# Refining a nanobody against a bacterial response regulator

A protein surface that mixes oily side chains with acidic ones poses a chemical problem: a binder must cover the first kind while leaving the second with water or polar partners. This site on a bacterial response regulator, made of helices and neighboring loops, presented such a mixture.

Target sequence: MKKVLIIEDEKDIAEIIKMSLELEGFKIETALNGFEGLEKIESFGPDIIVLDIIMEGMDGMTMKKRMKKDIPVIVASACDKATRTKIESEIKVNSWLEKPFEIDELVNEVKLLTGGK

Starting nanobody sequence: QVQLVESGGGVVQPGRSLRLSCAASGSISYIRFMGWYRQAPGKQRELVASIDIRSGSINYADSVKGRFTISRDNSKNTMYLQMNSLKPEDTAVYYCYALQFKGPRPNVKDAKPYWGQGTQVTVSS

A model of the two together, with the target as the first chain:
Amino acid sequence: MKKVLIIEDEKDIAEIIKMSLELEGFKIETALNGFEGLEKIESFGPDIIVLDIIMEGMDGMTMKKRMKKDIPVIVASACDKATRTKIESEIKVNSWLEKPFEIDELVNEVKLLTGGK
Amino acid sequence: QVQLVESGGGVVQPGRSLRLSCAASGSISYIRFMGWYRQAPGKQRELVASIDIRSGSINYADSVKGRFTISRDNSKNTMYLQMNSLKPEDTAVYYCYALQFKGPRPNVKDAKPYWGQGTQVTVSS
Repeated sequence: MKKVLIIEDEKDIAEIIKMSLELEGFKIETALNGFEGLEKIESFGPDIIVLDIIMEGMDGMTMKKRMKKDIPVIVASACDKATRTKIESEIKVNSWLEKPFEIDELVNEVKLLTGGK
Repeated sequence: QVQLVESGGGVVQPGRSLRLSCAASGSISYIRFMGWYRQAPGKQRELVASIDIRSGSINYADSVKGRFTISRDNSKNTMYLQMNSLKPEDTAVYYCYALQFKGPRPNVKDAKPYWGQGTQVTVSS
């Protein structure tokens, strides 16, 4: 059973994503900011991270730079491709989901990057 | 709006069966997922069983596989959970759940969850 960590500061959105992935057989934890995200990377041991890169507190970009483990990251963002190019010059991003996105798009990306479990 | 009404809970001895029902009413178009969650005292809410209304795909928690069966009666807009071989560990409040979208495209920003009030299941001797 693959484990997904969702890092999203909007609680209602995080819950919708969590419930949708649970219905697909994944084990889910959520974090509302980068500090909680870093803690749960150690305690939960996720196989993949879904990250909102712009959050209050420790932003997702800073969190990714502080990660000590090489875990695949899907970034959910509304930014344009010039901004994406700049971000990718600073951190490794395994996949992008452009907001607003459909839940099926997220589920498919998680399955692709985790080998379908 | 969507309203979900659970029924069928009760007190039973280990090894017995119960059947829970969840009747959905109101504006039920574009409900994509329905299912059952449960919460025991002092524990986090956990998924028990779910169905993807569009595809018919069903998922069960490992702890209930082979003992519980989820099903639907489309003519009554009612979902069921048949719970066989009940154990004391199954004691919890069981919540019916639905996730509705605004249309055929399931945009996360448009998703709206609905919960029933819950029905108590107690398995004890």

All structures were computed, and each effect reflects a model's rating of the interface rather than a measurement. Residues are numbered sequentially along each chain, not by an antibody scheme. Each variant was built on and compared with the current lead, the best design up to that point.

1. The nanobody's Ser57 in CDR2 and Asn107 in CDR3 were both swapped to Arg. Ser57 had no stable contact, and Asn107 only grazed target Phe101 and Glu102. The pair was predicted to strengthen binding and became the current lead. Arg57 formed a salt bridge with target Glu24, though near the like charge of target Lys111, while Arg107 stayed peripheral. Either swap could have been responsible.

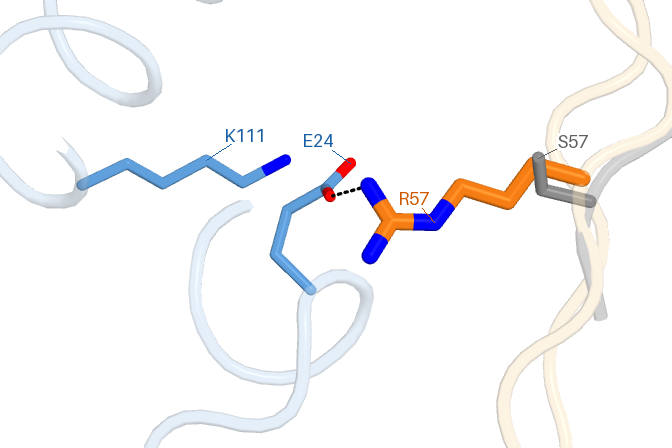
Ser57 to Arg beside target Glu24 and Lys111, with the old side chain gray, the new one orange and target residues blue. The close-ups each come from a single predicted structure, whose polar contacts are dashed; the discussion ignores those that don't recur across predictions.

2. Arg57 to Ser removed the partner of target Glu24, and Arg107 to Lys altered the residue skirting target Phe101 and Glu102. Predicted affinity was about the same, and the lead was kept. Ser57 again found no stable contact, so the salt bridge appeared dispensable. The earlier gain may have come from replacing Asn107, although the faint contacts there did not explain it.

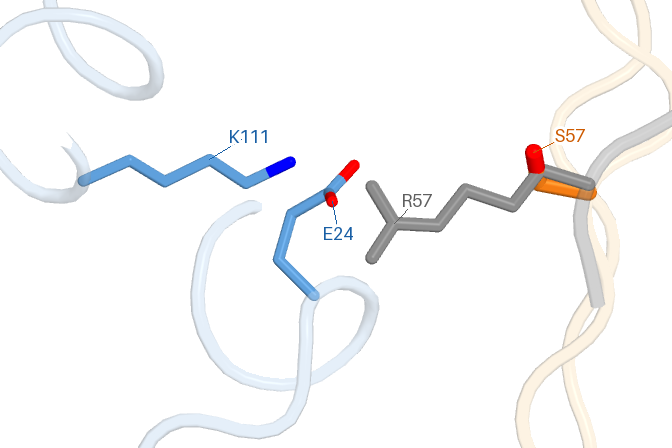
Arg57 to Ser, with target Glu24 and Lys111.

3. Three CDR3 swaps came together: Leu99 to Ile, Lys109 to Glu and Lys112 to His. Leu99 had brushed target Ile16 and Ser20, Lys109 had rested on target Pro100, and Lys112 had grazed target Ile16. The variant was expected to enhance affinity and became the current lead. Ile99 settled against target Ile16 and Met19, while Glu109 and His112 made only light contact. Better hydrophobic packing was a plausible cause, but no swap was tested alone.

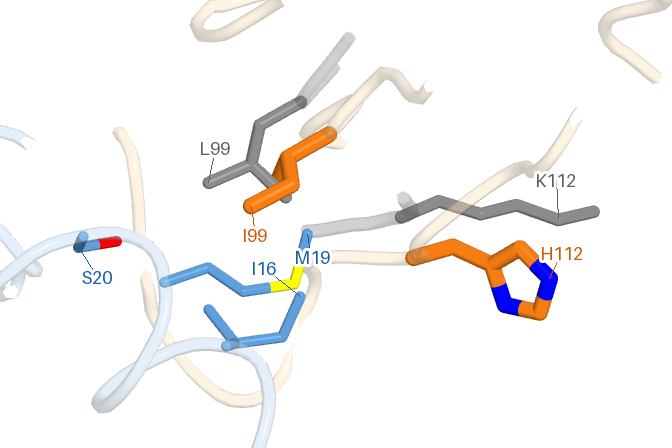
Leu99 to Ile and Lys112 to His, with target Ile16, Met19 and Ser20.

4. Arg57, paired with target Glu24, was swapped to Trp, and Arg107, at the fringe of target Pro100 to Glu102, to His. Predicted binding hardly moved, and the lead stood. Trp57 lay against target Leu23, and His107 remained marginal. Neither position seemed to require arginine.

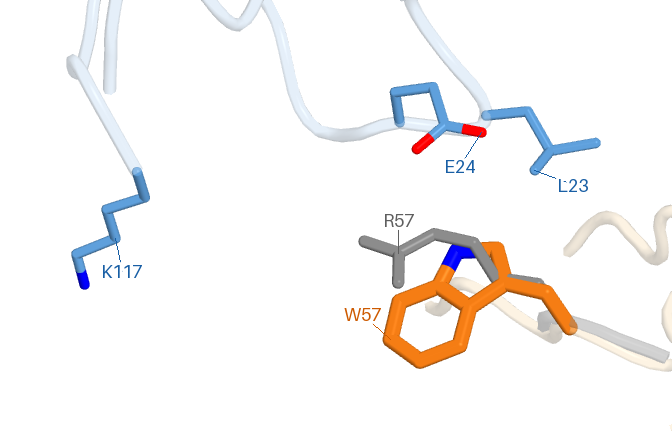
Arg57 to Trp, with target Leu23, Glu24 and Lys117.

5. Arg54 to Lys was combined with Val108 to Trp. Arg54 had formed a salt bridge with target Asp104. Val108 had nestled among target Ile17, Phe101 and Ile103, with a backbone hydrogen bond to that phenylalanine. Predicted affinity was far lower. Lys54 kept the salt bridge, whereas Trp108 reached target Ile13 and Lys99 and lost the backbone bond. The bulky indole may have displaced the loop, though a cost from Lys54 could not be excluded.

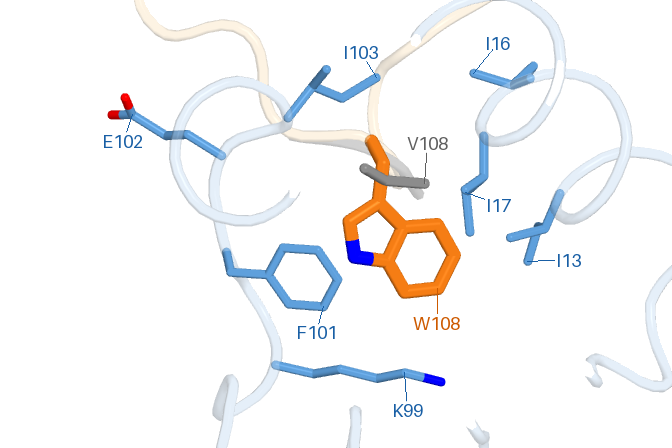
Val108 to Trp, with target residues including Ile13, Lys99, Phe101 and Ile103.

6. This variant carried Arg57 to Ser, Arg105 to Leu and Arg107 to Ala. The first two arginines had formed salt bridges with target Glu24 and Glu102, respectively, and the third had skimmed the target loop. The set was predicted to weaken binding greatly. Both bridges disappeared, although Leu105 still touched Glu102. Because Ser57 had been tolerated before, the likelier cause was the change at 105, 107 or both, which removed positive charge beside an acidic surface.

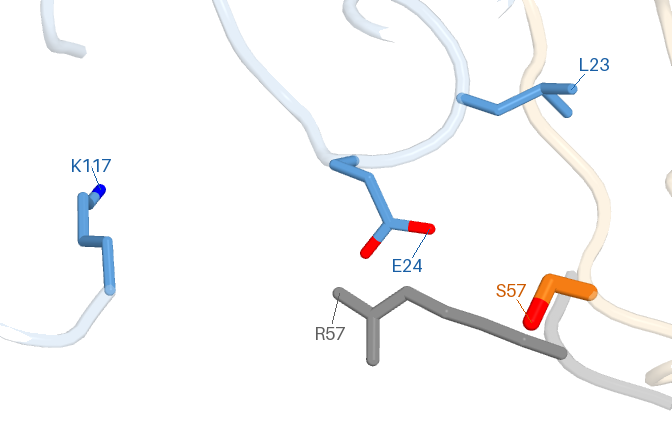
Arg57 to Ser, with target Leu23, Glu24 and Lys117.

7. Val108, seated among target Ile17, Phe101 and Ile103, was swapped to Ile. Expected affinity was essentially unchanged, so valine stayed. Ile108 kept the backbone hydrogen bond and traded contact with target Ile103 for target Ile16. The pocket apparently accepted one more carbon without rewarding it.

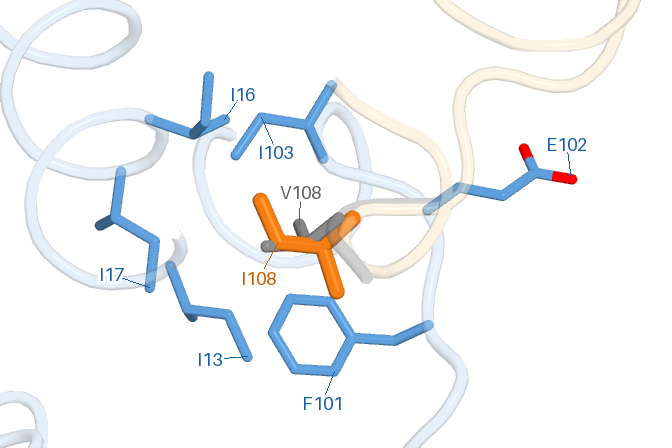
Val108 to Ile, with target residues including Ile16, Ile17, Phe101 and Ile103.

8. Pro113 to Leu changed a CDR3 residue that rested on target Ile16. The swap was predicted to strengthen binding and was carried forward in the current lead. Leu113 spanned target Glu15, Ile16 and Met19, suggesting that its longer aliphatic side chain covered more of the helix face.

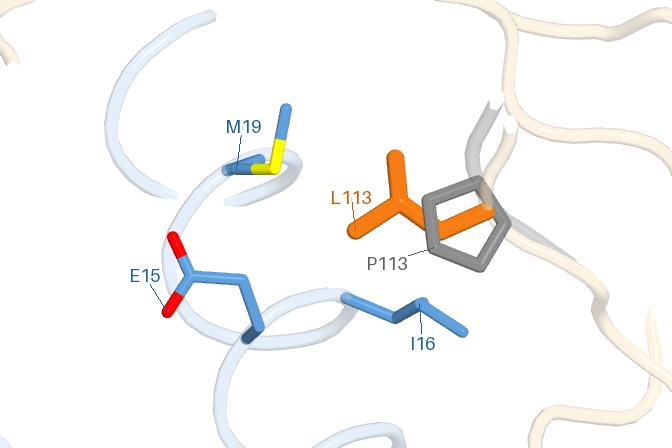
Pro113 to Leu, with target Glu15, Ile16 and Met19.

9. Pro106 in CDR3 was swapped to Ile. The proline had lain against target Glu102 and Ile103, making a backbone hydrogen bond to the latter. Predicted affinity fell sharply. Ile106 kept that bond, but its packing shifted from target Glu102 toward Asp104. Proline's ring restricts the backbone and probably held the loop in a shape suited to this site.

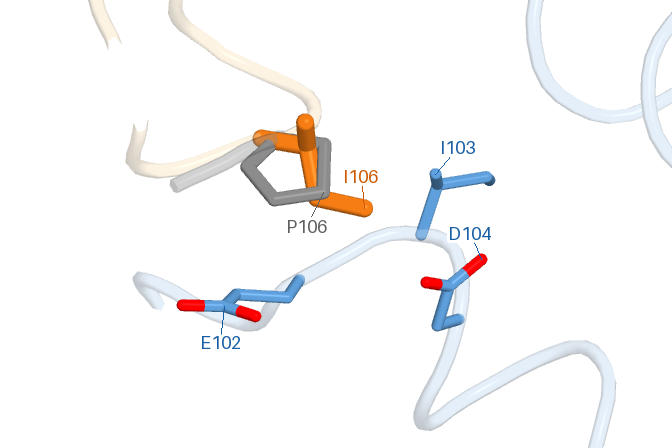
Pro106 to Ile, with target Glu102, Ile103 and Asp104.

10. Ile99 to Trp and Val108 to Leu enlarged two residues, the first on target Ile16 and the second among target Ile17, Phe101 and Ile103. The pair was expected to reduce affinity. Trp99 spread across target Asp12, Glu15, Ile16 and Met19, Leu108 exchanged target Ile103 for Ile13, and the nanobody's Tyr37 and Leu47 lost their hold on target Glu22. Added bulk at either position may have shifted the whole nanobody.

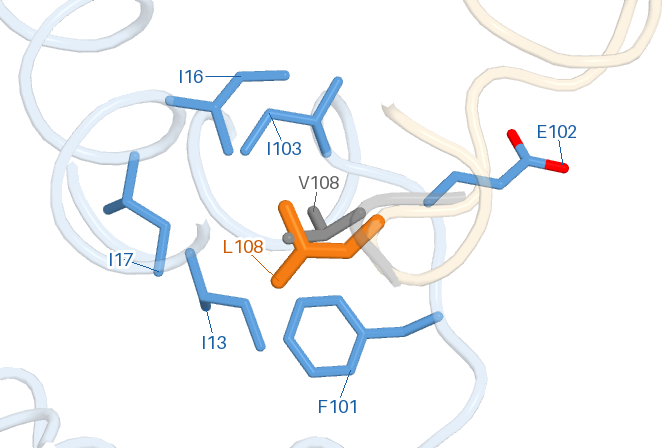
Val108 to Leu, with target residues including Ile13, Ile17, Phe101 and Ile103.

11. The nanobody's own Phe101, a CDR3 residue leaning on target Ile103, was swapped to Lys. Modelled binding was much weaker. Lys101 found no lasting contact, consistent with a charged, flexible side chain being a poor cover for a hydrophobic spot.

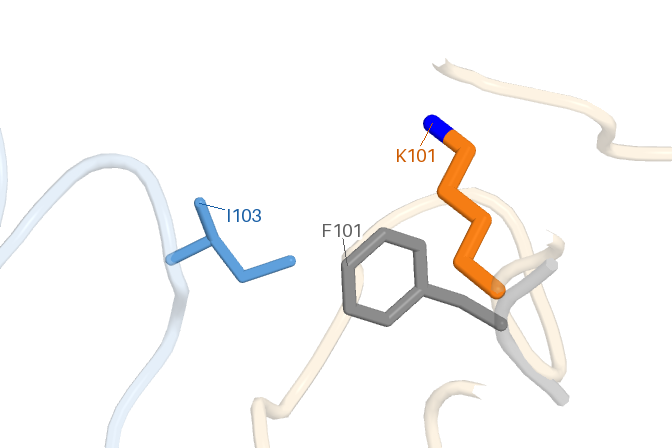
Nanobody Phe101 to Lys, with target Ile103.

12. Arg57 to Asn shortened a side chain that lay along target Leu23 and paired with target Glu24. Predicted affinity was similar, and the lead was retained. Asn57 hydrogen-bonded to Glu24 instead, further evidence that this position was permissive.

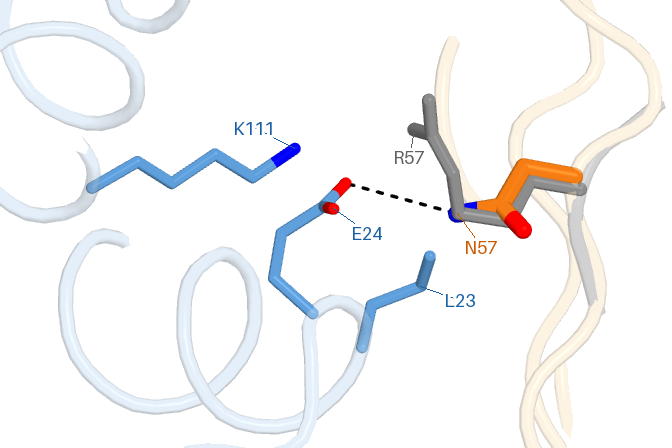
Arg57 to Asn, with target Leu23, Glu24 and Lys111.

13. Arg105 to His and Pro106 to Leu changed neighbors that both touched target Glu102, with the proline also against target Ile103. The variant was expected to reduce affinity severely. His105 still met Glu102, while Leu106 kept only its backbone hydrogen bond. This fitted a need for proline, although losing the arginine's charge may also have contributed.

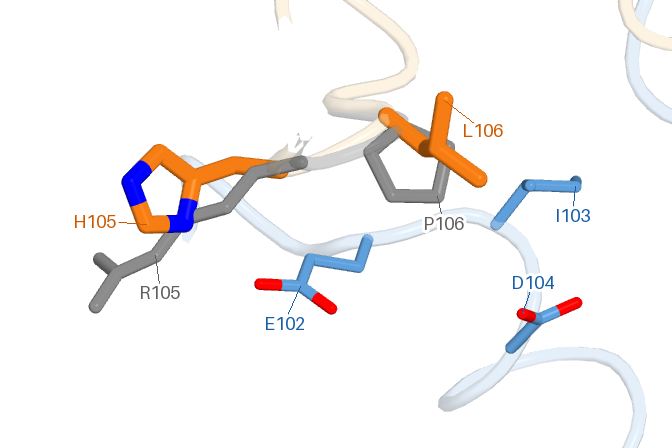
Pro106 to Leu and Arg105 to His, with target Glu102, Ile103 and Asp104.

14. Pro106, on target Glu102 and Ile103, was swapped to Ala, and Leu113, on target Glu15, Ile16 and Met19, to Trp. Predicted affinity was lower. Trp113 covered the same residues as leucine, while Ala106 retained the backbone bond without the packing. The missing proline ring was again a likely cause, but the tryptophan's effect could not be separated.

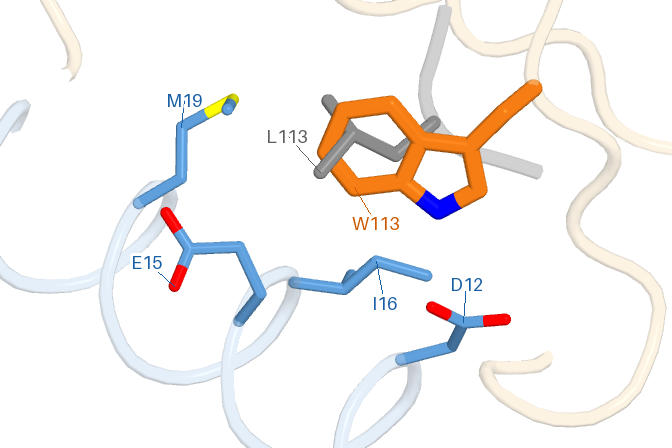
Leu113 to Trp, with target Asp12, Glu15, Ile16 and Met19.

15. Phe33 to Arg in CDR1 accompanied Tyr97 to Trp in CDR3. Phe33 had covered target Ser20, Leu23 and Ile103, and Tyr97 had touched target Met19. Together they were predicted to weaken binding substantially. Trp97 stayed on Met19. Arg33 left Ile103 and formed a salt bridge with target Asp104, while the nanobody's Arg54 lost its own. Placing a charge in a largely hydrophobic patch may have been costly, though neither swap was isolated.

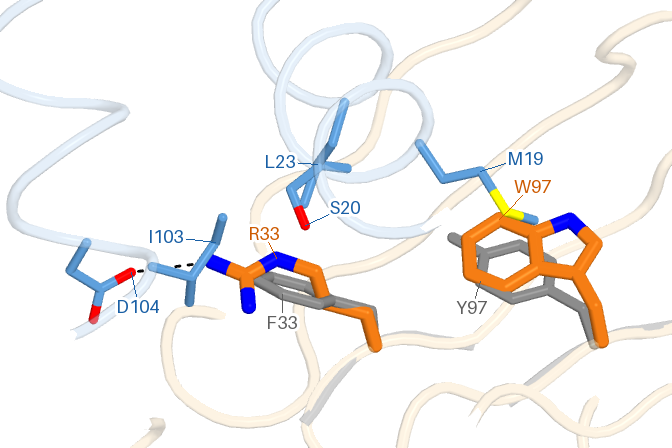
Phe33 to Arg and Tyr97 to Trp, with target Met19, Ser20, Leu23, Ile103 and Asp104.

16. Ile99, which sat against target Ile16, was swapped to Pro. The change was expected to reduce affinity. Pro99 still touched Ile16, but the nanobody's Phe33 lost target Ile103 and its Ser50 lost target Leu23. Proline may have distorted the base of CDR3 and disturbed the surrounding packing.

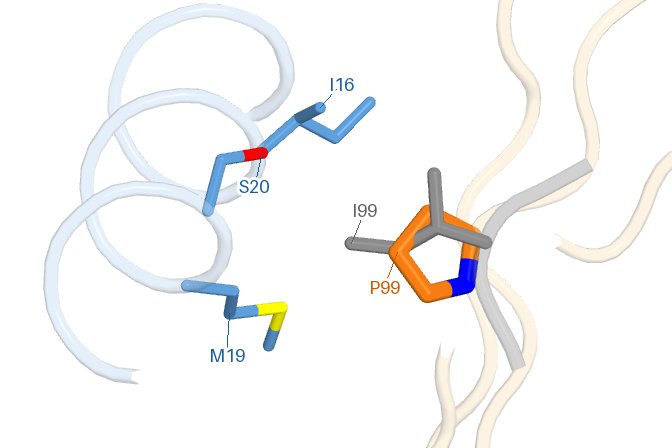
Ile99 to Pro, with target Ile16, Met19 and Ser20.

The best design overall was variant 8, with a confidently modelled interface and far higher predicted affinity than the start. It carried Ser57 to Arg, Leu99 to Ile, Asn107 to Arg, Lys109 to Glu, Lys112 to His and Pro113 to Leu.

Final nanobody sequence: QVQLVESGGGVVQPGRSLRLSCAASGSISYIRFMGWYRQAPGKQRELVASIDIRSGRINYADSVKGRFTISRDNSKNTMYLQMNSLKPEDTAVYYCYAIQFKGPRPRVEDAHLYWGQGTQVTVSS

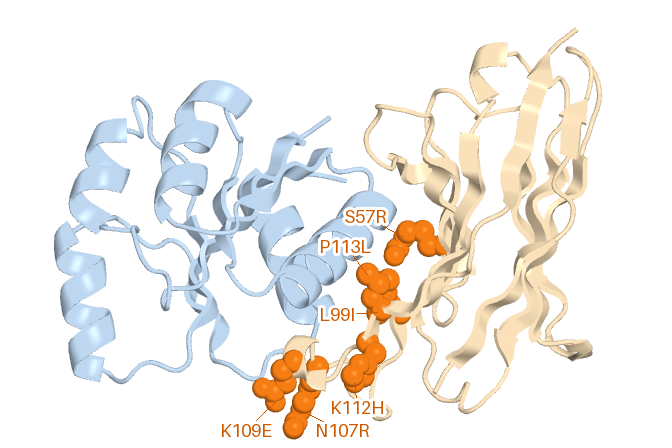
The final complex, with the target pale blue, the nanobody pale orange and the side chains that differ from the start as orange spheres.

For this target, the predictions favored close-fitting hydrophobic contacts. On the helix bearing target Ile16 and Met19, they preferred medium aliphatic side chains, as in the nanobody's Ile99 and Leu113. Along target residues 101 to 103, they favored the nanobody's Pro106 and a Val or Ile at 108, each making a backbone hydrogen bond. The aromatic rings of the nanobody's Phe33 and Phe101 completed the cover over target Ile103.

Around that core, the favored designs kept basic residues near target acids, with the nanobody's Arg32 and Arg54 at Asp104 and its Arg105 at Glu102, while position 57 accepted varied side chains. The predictions disfavored replacing Pro106, introducing proline at 99 and putting lysine at nanobody position 101. On the less direct evidence of combined swaps, they also argued against arginine at 33, tryptophan at 99 or 108, and removing the positive charges at 105 and 107 together.